Interviewer: The target is an ankyrin from Gammaproteobacteria, possibly just one domain of it, and the binder is a nanobody. Both are numbered sequentially along the chain, with no antibody numbering scheme.

The target's sequence is: MSIKNLPADYLLAAQQGDIDKVKTCLALGVDINTCDRQGKTAITLASLYQQYACVQALIDAGADINKQDHTCLNPFLISCLNDDLTLLRIILPAKPDLNCVTRFWRCRPDACL

The starting nanobody is: QVQLQESGGGLVQAGESLRLSCAASGGTSNTKSMGWFRQAPGKEREFVASIIWSDGRTYAMDFVKGRFTISRDNSKNTLYLQMNSLKPEDTAVYYCAASLLRLLPRSAEFYAYWGQGTQVTVSS

This is the structural model for those sequences.
């Protein structure tokens, strides 16, 4: 694993649900809240790709569940928009900032329900 | 990774019809909605229509309403755009796109995956 690519490897691992690699990247010092060019953190990628065990592992490791990407999405919003009750059950105990719902619709009125 | 391949483009006369197809492959279980965009020469890419994959709800822009119909075939993982009563102004490259969100978004930023496009040319 190349240190040069550590953030990209970490984000891809979260997307793929590769928890061992996520933990390895964290142990090597990657910023847990690093994001891609669209502003998506590891926990947001894991949420979009329904990698539930990885979402839980990232919460347990202290990931910021509230950080919004460039489309103003975070894990709580993804659970609501996609009707993903499994994700919601994982996110709710971590006490997400519920004001993100109002902020999303102000930010992206073009999302169209 | 989801891969999208458009087909069905070509040269037609005004008033004729075309049916565009978009085959989706490569782990499509996370795809919640799909859409069509188009880009005419020298113009910005514009939204045409979208569909929520699970329930088939659709949204189409007024400039194509009544002429274009978006649909999907779950068994073939294929999106369609039936284009009737074609006009020269419909000439564009048509792009298929897929979103991980259960929305009917008009903005390209909500779409994670894009096809390479298929050319539609409508002559008078």
């Amino acid at each position: 694993m190349s240190i040069k690519n550590l953030p990209a490897d970490y984000l891809l691992a979260a997307q793929q649900g590769d928890i061992d690699k996520v933990k390895t990247c964290l142990a090597l010092g990657v910023d847990i809240n690093t994001c891609d060019r669209q502003g998506k953190t590891a926990i947001t990628l894991a949420s979009l790709y329904q990698q539930y065990a990885c979402v839980q592992a990232l919460i347990d490791a202290g990931a910021d569940i509230n950080k919004q990407d460039h489309t103003c999405l975070n894990p709580f919003l993804i659970s609501c928009l996609n009707d993903d009750l499994t994700l919601l059950r994982i996110i709710l105990p971590a006490k997400p900032d519920l004001n993100c719902v109002t902020r999303f619709w102000r930010c992206r009125p073009d999302a169209c329900l | 990774q989801v891969q999208l391949q458009e087909s069905g483009g070509g040269l037609v006369q005004a008033g004729e019809s075309l049916r565009l197809s978009c085959a989706a492959s490569g782990g499509t279980s996370n795809t919640k909605s799909m859409g069509w965009f188009r880009q005419a020469p020298g113009k910005e890419r514009e939204f045409v229509a979208s569909i929520i994959w699970s329930d088939g709800r659709t949204y189409a822009m007024d400039f194509v309403k009544g002429r274009f119909t978006i649909s999907r075939d779950n068994s073939k993982n294929t999106l369609y755009l039936q284009m009737n009563s074609l006009k020269p102004e419909d000439t564009a490259v048509y792009y298929c796109a897929a979103s991980l969100l259960r929305l009917l978004p008009r903005s390209a930023e909500f779409y994670a995956y894009w096809g390479q496009g298929t050319q539609v040319t409508v002559s008078s």

Where do they meet?

Designer: The nanobody, mainly through its CDR3 loop, covers helices bearing the target's Leu48, Tyr49, Leu81, Asn82 and Phe104, along with nearby loops and the tail from Arg108 to Leu113. All structures and outcomes here are computer predictions, not measurements.

Interviewer: Each round edits the current lead, initially the starting design. First come Arg102Ser, Arg106His, Phe110Ser and Tyr113Ile. On the target, the old residues respectively contact Asn82 and Asp83; the Asp110 backbone; Thr71, Phe104, Arg108 and Ala111; and Tyr49. Harmful or helpful?

Designer: Very harmful, the prediction suggests. No reliable pose emerges, so there are no new contacts to read. Losing charged and aromatic side chains together may be too much, but no single edit can be blamed.

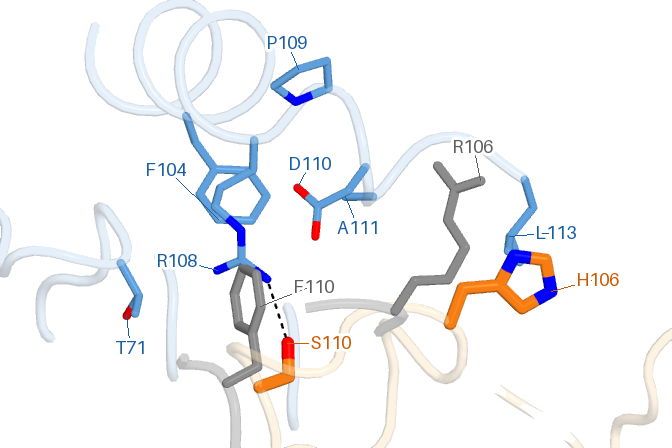
Phe110Ser and Arg106His near the target's Phe104, Arg108 and Asp110, with old side chains gray, new ones orange and target residues blue. Dashes in these pictures mark polar contacts in a single prediction; the text counts only contacts that most of the models share.

Interviewer: The binder's Leu101 rests against the target's Leu48 and Leu73. Does Leu101Ile gain affinity?

Designer: Yes, predicted affinity improves, and this becomes the current lead. Isoleucine keeps those partners and adds the target's Ile78 and Leu81, while the binder's Leu103 reaches the target's Phe104. Branching closer to the backbone probably fits this hydrophobic pocket better.

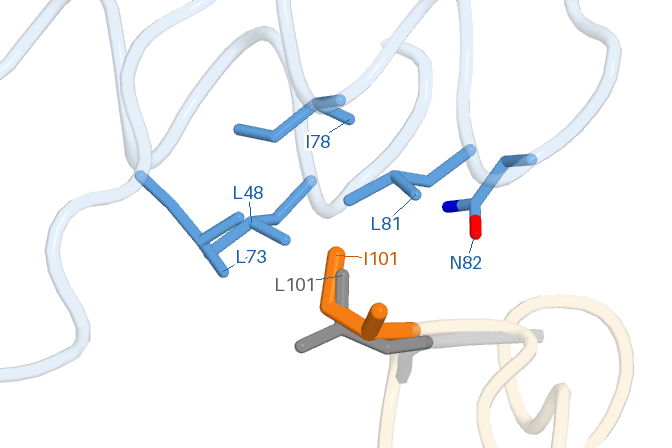
Leu101Ile among the target's Leu48, Leu73, Ile78 and Leu81.

Interviewer: The binder's Arg102 now hydrogen-bonds to the target's Leu81 backbone, and both packs against and bonds to its Asn82. What would you expect Arg102Leu to do to binding?

Designer: Probably weaken it. The Asn82 contacts survive, but the Leu81 bond goes, and the binder's Ile101 slips off the target's Ile78. With the target's Asp83 nearby, this spot likely prefers a positive, hydrogen-bonding side chain.

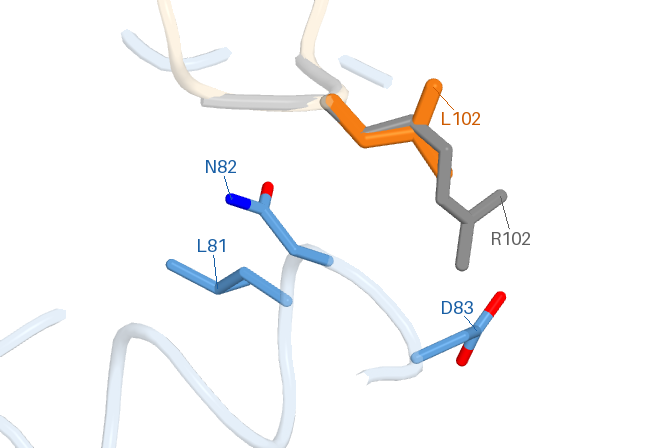
Arg102Leu beside the target's Leu81, Asn82 and Asp83.

Interviewer: Next are Ser29Gly, Arg102Ala, Leu104Val and Ser107Asp. Besides Arg102's contacts, Ser29 grazes the target's Gln50, Leu104 touches its Leu113, and Ser107 bonds to its Arg108. How does this compare with the current lead?

Designer: It probably underperforms. The binder's Val104 finds the target's Leu81, Phe104 and Ala111, and Asp107 forms a salt bridge with the target's Arg108. But the binder's Glu109 loses its own bridge there, and Ala102 keeps only a backbone bond to the target's Asn82. The losses seem to outweigh the gains, though the edits can't be separated.

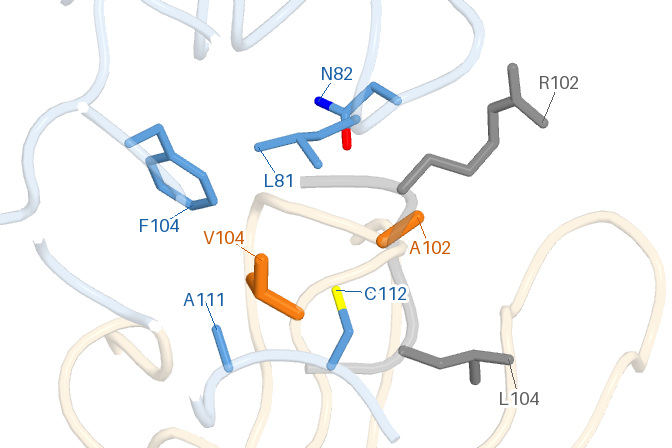
Leu104Val and Arg102Ala near the target's Leu81, Asn82, Phe104 and Ala111, with the old binder laid onto the new pose.

Interviewer: The binder's Tyr113 lies against the target's Tyr49 and hydrogen-bonds to it. Does Tyr113Gln harm or help?

Designer: Neither, apparently, in the model, so the current lead stays. Glutamine only brushes Tyr49, suggesting that this contact contributes little.

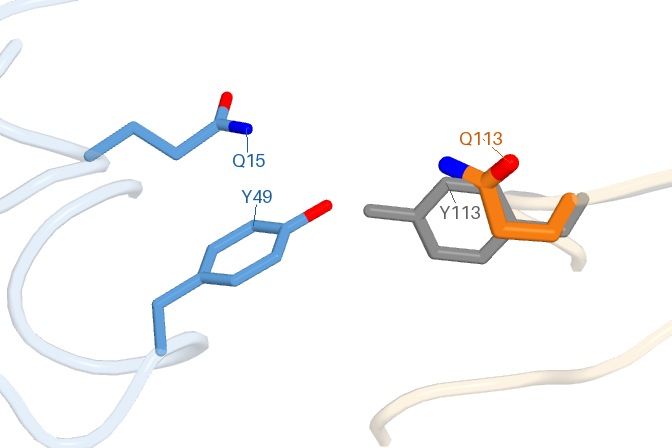
Tyr113Gln near the target's Gln15 and Tyr49.

Interviewer: The binder's Leu100 packs against the target's Leu48 and Tyr49, with a backbone bond to its Asn82. Does Leu100Pro raise affinity?

Designer: No, predicted affinity falls sharply. Proline keeps Leu48 and the bond but misses Tyr49, and the binder's Ile101 and Leu104 lose the target's Leu48 and Leu113, respectively. The short, rigid ring probably distorts the loop.

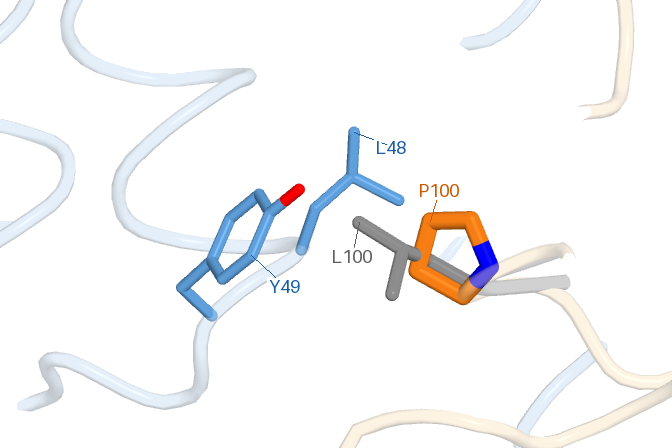
Leu100Pro beside the target's Leu48 and Tyr49.

Interviewer: With that same leucine against the target's Leu48 and Tyr49, what do you expect of Leu100Phe?

Designer: Probably weaker binding. Phenylalanine retains leucine's contacts, but the binder's Ile101 loses the target's Leu48 and Ile78, and its Leu104 leaves the target's Leu113. The extra bulk may pry its neighbors away.

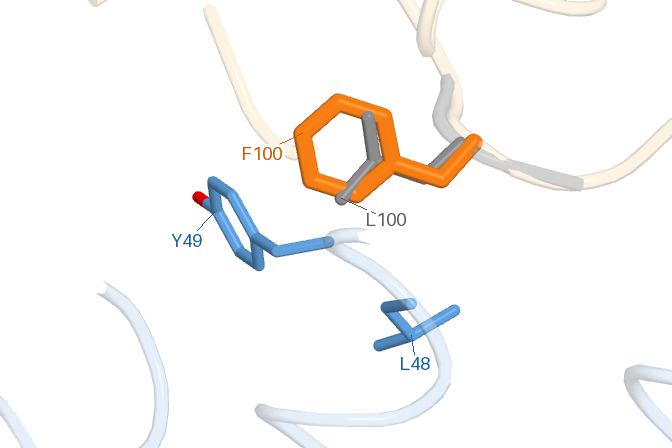
Leu100Phe beside the target's Leu48 and Tyr49.

Interviewer: The binder's Ile101 nestles among the target's Leu48, Leu73, Ile78 and Leu81. How does Ile101Pro measure up?

Designer: It likely falls far short of the current lead. Proline reaches only Leu73, and the binder's Leu100 loses its bond to the target's Asn82. Proline presumably underfills the pocket and constrains the backbone.

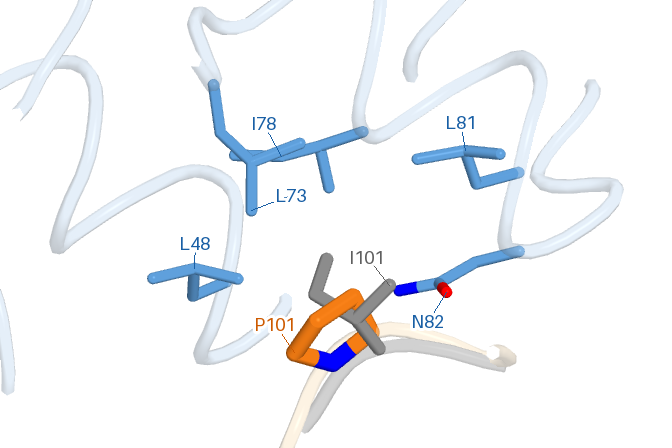
Ile101Pro among the target's Leu48, Leu73, Ile78 and Leu81.

Interviewer: Now Ser29His, Arg102His, Phe110Ser and Tyr113Val. On the target, the old residues respectively touch Gln50, lightly; Leu81 and Asn82; Thr71, Phe104, Arg108 and Ala111; and Tyr49. Harmful or helpful?

Designer: Harmful, by the prediction. In the binder, His29 remains peripheral, His102 keeps just its backbone bond, Ser110 skims the target's Thr71 and Arg108, and Val113 has no lasting partner. Reduced packing could explain it, but no edit is isolated.

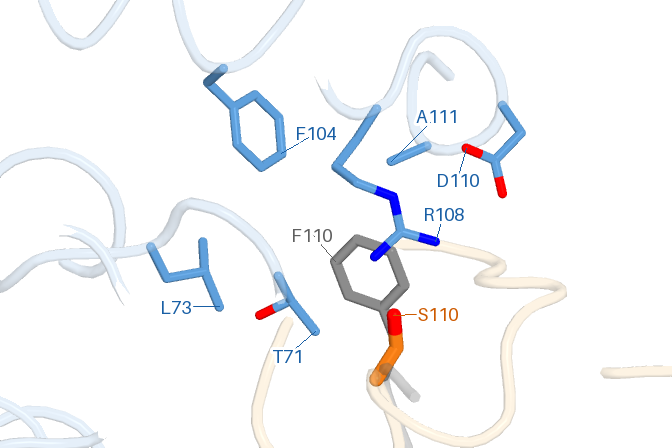
Phe110Ser near the target's Thr71, Phe104, Arg108 and Ala111.

Interviewer: The binder's Pro105 only grazes the target's Asp110 and Ala111. Is Pro105Asp a gain in affinity?

Designer: Yes, modelled affinity rises, making this the current lead. Aspartate forms a salt bridge with the target's Arg108 and touches its Ala111. The binder's Arg106 trades a backbone bond for a salt bridge with the target's Asp110, and its Arg57 bonds to the target's Leu113 backbone. Complementary charges probably suit this tail, despite some lost packing nearby.

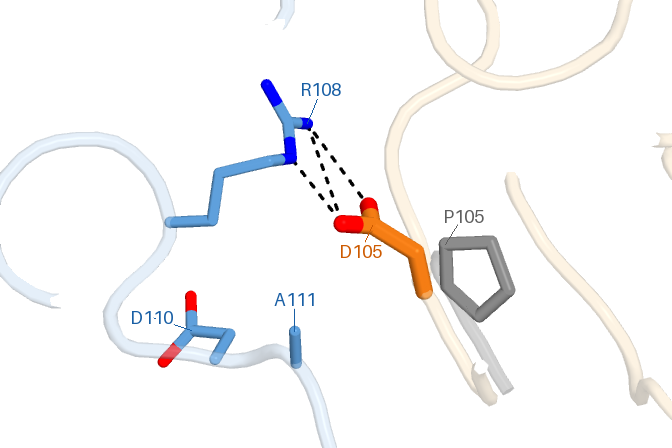
Pro105Asp near the target's Arg108, Asp110 and Ala111.

Interviewer: The binder's Leu103 now sits against the target's Phe104, Trp105, Ala111, Cys112 and Leu113. What should Leu103Pro do to binding?

Designer: Probably weaken it greatly. Proline touches only the target's Leu81, and hydrogen bonds to the target's Leu81, Cys112 and Leu113 backbones vanish. It likely both empties a hydrophobic patch and bends the loop out of register.

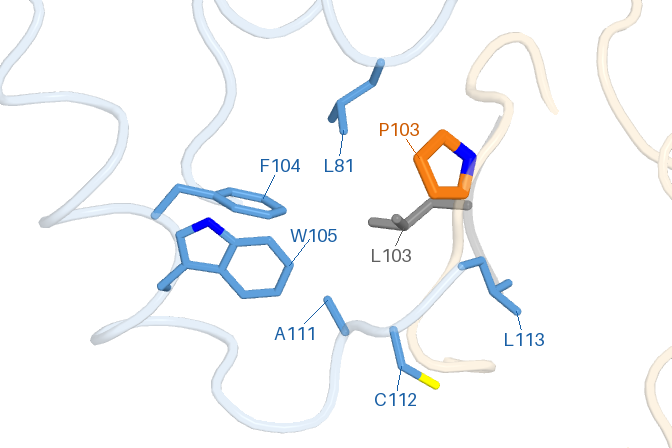
Leu103Pro near the target's Leu81, Phe104, Trp105 and Leu113.

Interviewer: Starting from leucine in that same patch, how does Leu103Phe compare?

Designer: It probably matches the current lead, which stays. Phenylalanine covers most of the patch, swapping the target's Cys112 for Leu81, although bonds from the binder's Arg57 and Arg102 to the target's backbone go. There seems to be room for a ring, but no net benefit.

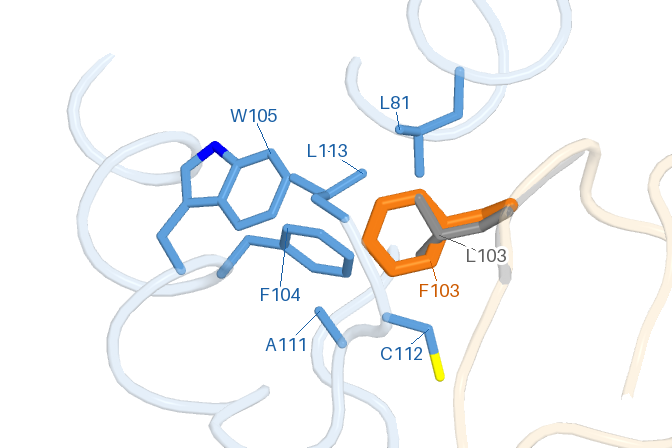
Leu103Phe near the target's Leu81, Phe104, Trp105 and Leu113.

Interviewer: The binder's Glu109 leans on the target's Thr71. Is Glu109Trp harmful or helpful?

Designer: Strongly harmful, as computed. Tryptophan still touches Thr71, so the contacts don't explain it. Putting bulk in place of a negative charge near the target's Arg108 is one possible cause.

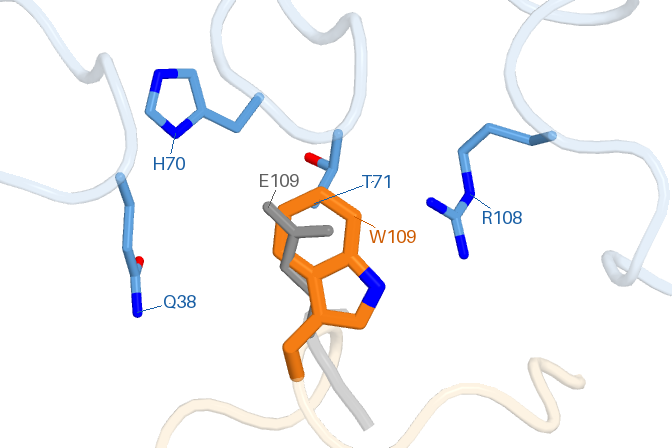
Glu109Trp near the target's Gln38, His70, Thr71 and Arg108.

Interviewer: The binder's Leu104 touches the target's Cys112, and their backbones hydrogen-bond. Does Leu104Asn improve affinity?

Designer: No, predicted affinity is about unchanged, and the current lead stands. Asparagine preserves both interactions, suggesting that the backbone matters more here than a hydrophobic side chain.

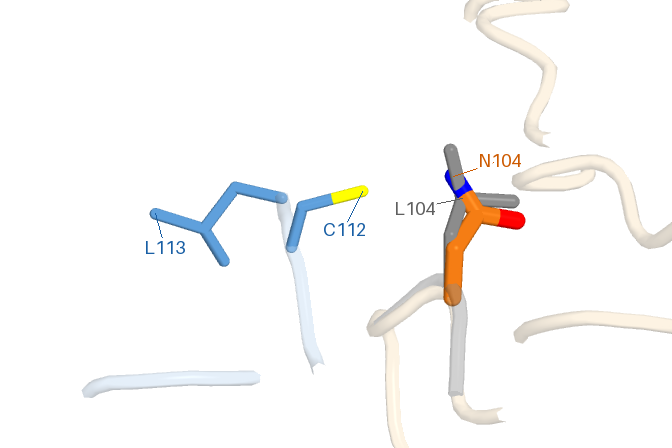
Leu104Asn beside the target's Cys112 and Leu113.

Interviewer: Consider Arg57Pro, Ile101Leu, Arg106Asn and Tyr113Trp. On the target, the old residues respectively engage the Leu113 backbone, the pocket around Ile78, Asp110 and Tyr49. What do you expect?

Designer: Probably much weaker binding. The binder's Pro57 and Asn106 lose touch with the target, and Leu101 misses the target's Ile78 and Leu81, while Trp113 rests on its Tyr49 without the hydrogen bond. Leucine at 101 was already predicted to be poorer, but the other edits may add to the damage.

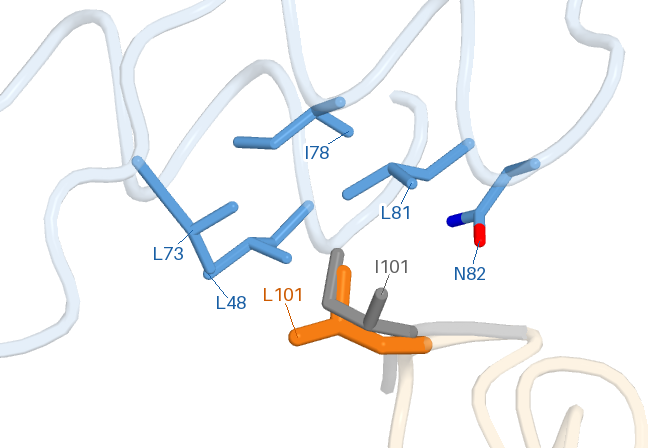
Ile101Leu among the target's Leu48, Leu73, Ile78 and Leu81.

Interviewer: The binder's Ile101 still contacts the target's Leu48, Leu73, Ile78 and Leu81. How does Ile101Pro compare now that the current lead carries Asp105?

Designer: It probably underperforms badly again. Proline holds Leu48 and Leu73 but not Ile78 or Leu81, and the binder's Leu103 leaves the target's Cys112. The added charge pairing apparently can't make up for an underfilled pocket.

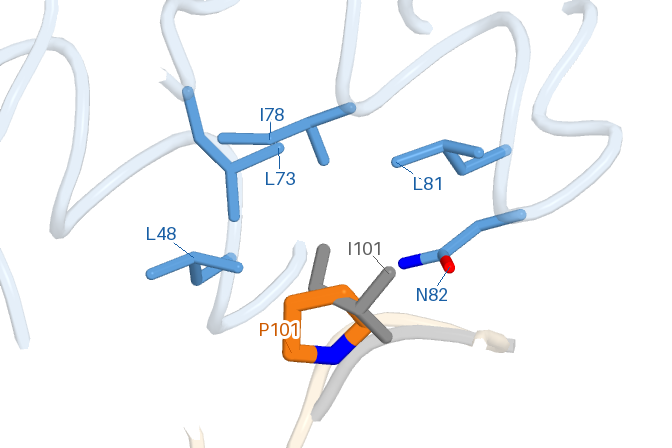
Ile101Pro beside the target's Leu48, Leu73, Ile78 and Leu81.

Interviewer: Take Asn30Ile, Arg102Lys, Leu104Ser and Ser107Gly. On the target, Asn30 skims Leu48, Tyr49 and Gln50; Arg102 bonds to Leu81 and Asn82 and pairs with Asp83; Leu104 holds Cys112; and Ser107 bonds to Arg108. Harmful or helpful?

Designer: Helpful, the model suggests, so all of them enter the current lead. The binder's Ile30 packs against the target's Tyr49 and Gln50, and Lys102 retains the target's Asn82 and Asp83. Ser104 keeps the backbone bond, while Gly107 barely meets the target. Added packing with the charge preserved may explain the gain, but no edit can claim it alone.

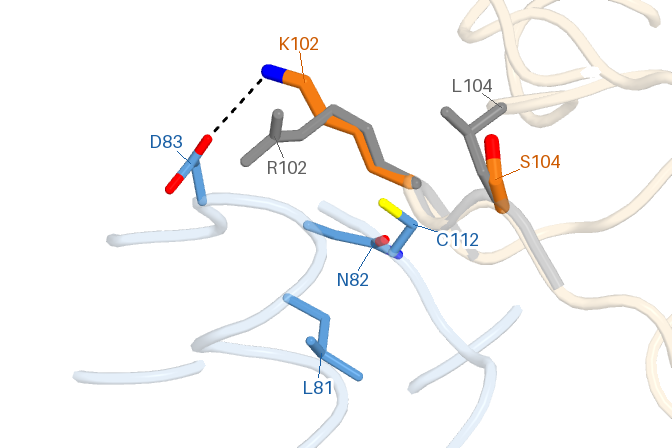
Arg102Lys and Leu104Ser near the target's Leu81, Asn82, Asp83 and Cys112.

Interviewer: Which design comes out best overall?

Designer: That last one, carrying Asn30Ile, Leu101Ile, Arg102Lys, Leu104Ser, Pro105Asp and Ser107Gly. It is predicted to bind far better than the start, with a confidently modelled interface.

Its sequence is: QVQLQESGGGLVQAGESLRLSCAASGGTSITKSMGWFRQAPGKEREFVASIIWSDGRTYAMDFVKGRFTISRDNSKNTLYLQMNSLKPEDTAVYYCAASLIKLSDRGAEFYAYWGQGTQVTVSS

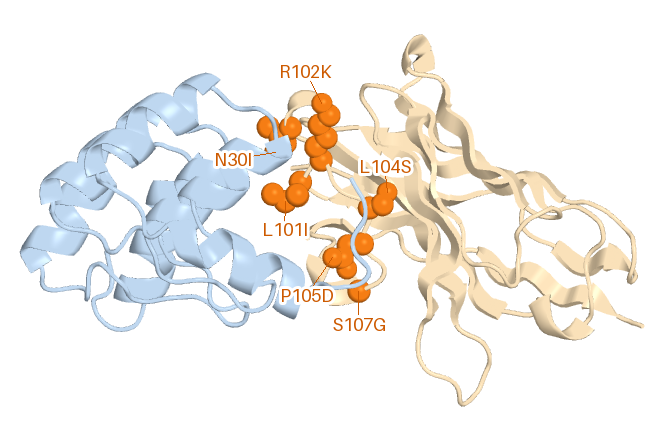
The final complex, with the target pale blue, the binder pale orange and side chains that differ from the start as orange spheres.

Interviewer: So what does this target want from a binder?

Designer: The predictions favor a hydrophobic core in CDR3: leucine at 100 against the target's Leu48 and Tyr49, isoleucine at 101 reaching its Ile78 and Leu81, and leucine or phenylalanine at 103 against its Phe104 and Trp105.

Around that core they favor matched charges: positive at binder positions 102 and 106, facing the target's Asp83 and Asp110, and negative at 105 and 109, facing its Arg108. Binder position 104 seems to need mainly its backbone bond to the target's Cys112, and 113 tolerates glutamine. Isoleucine at 30 may help, though it never appears alone.

They disfavor proline at binder positions 100, 101 and 103, phenylalanine at 100, leucine at 102 and tryptophan at 109.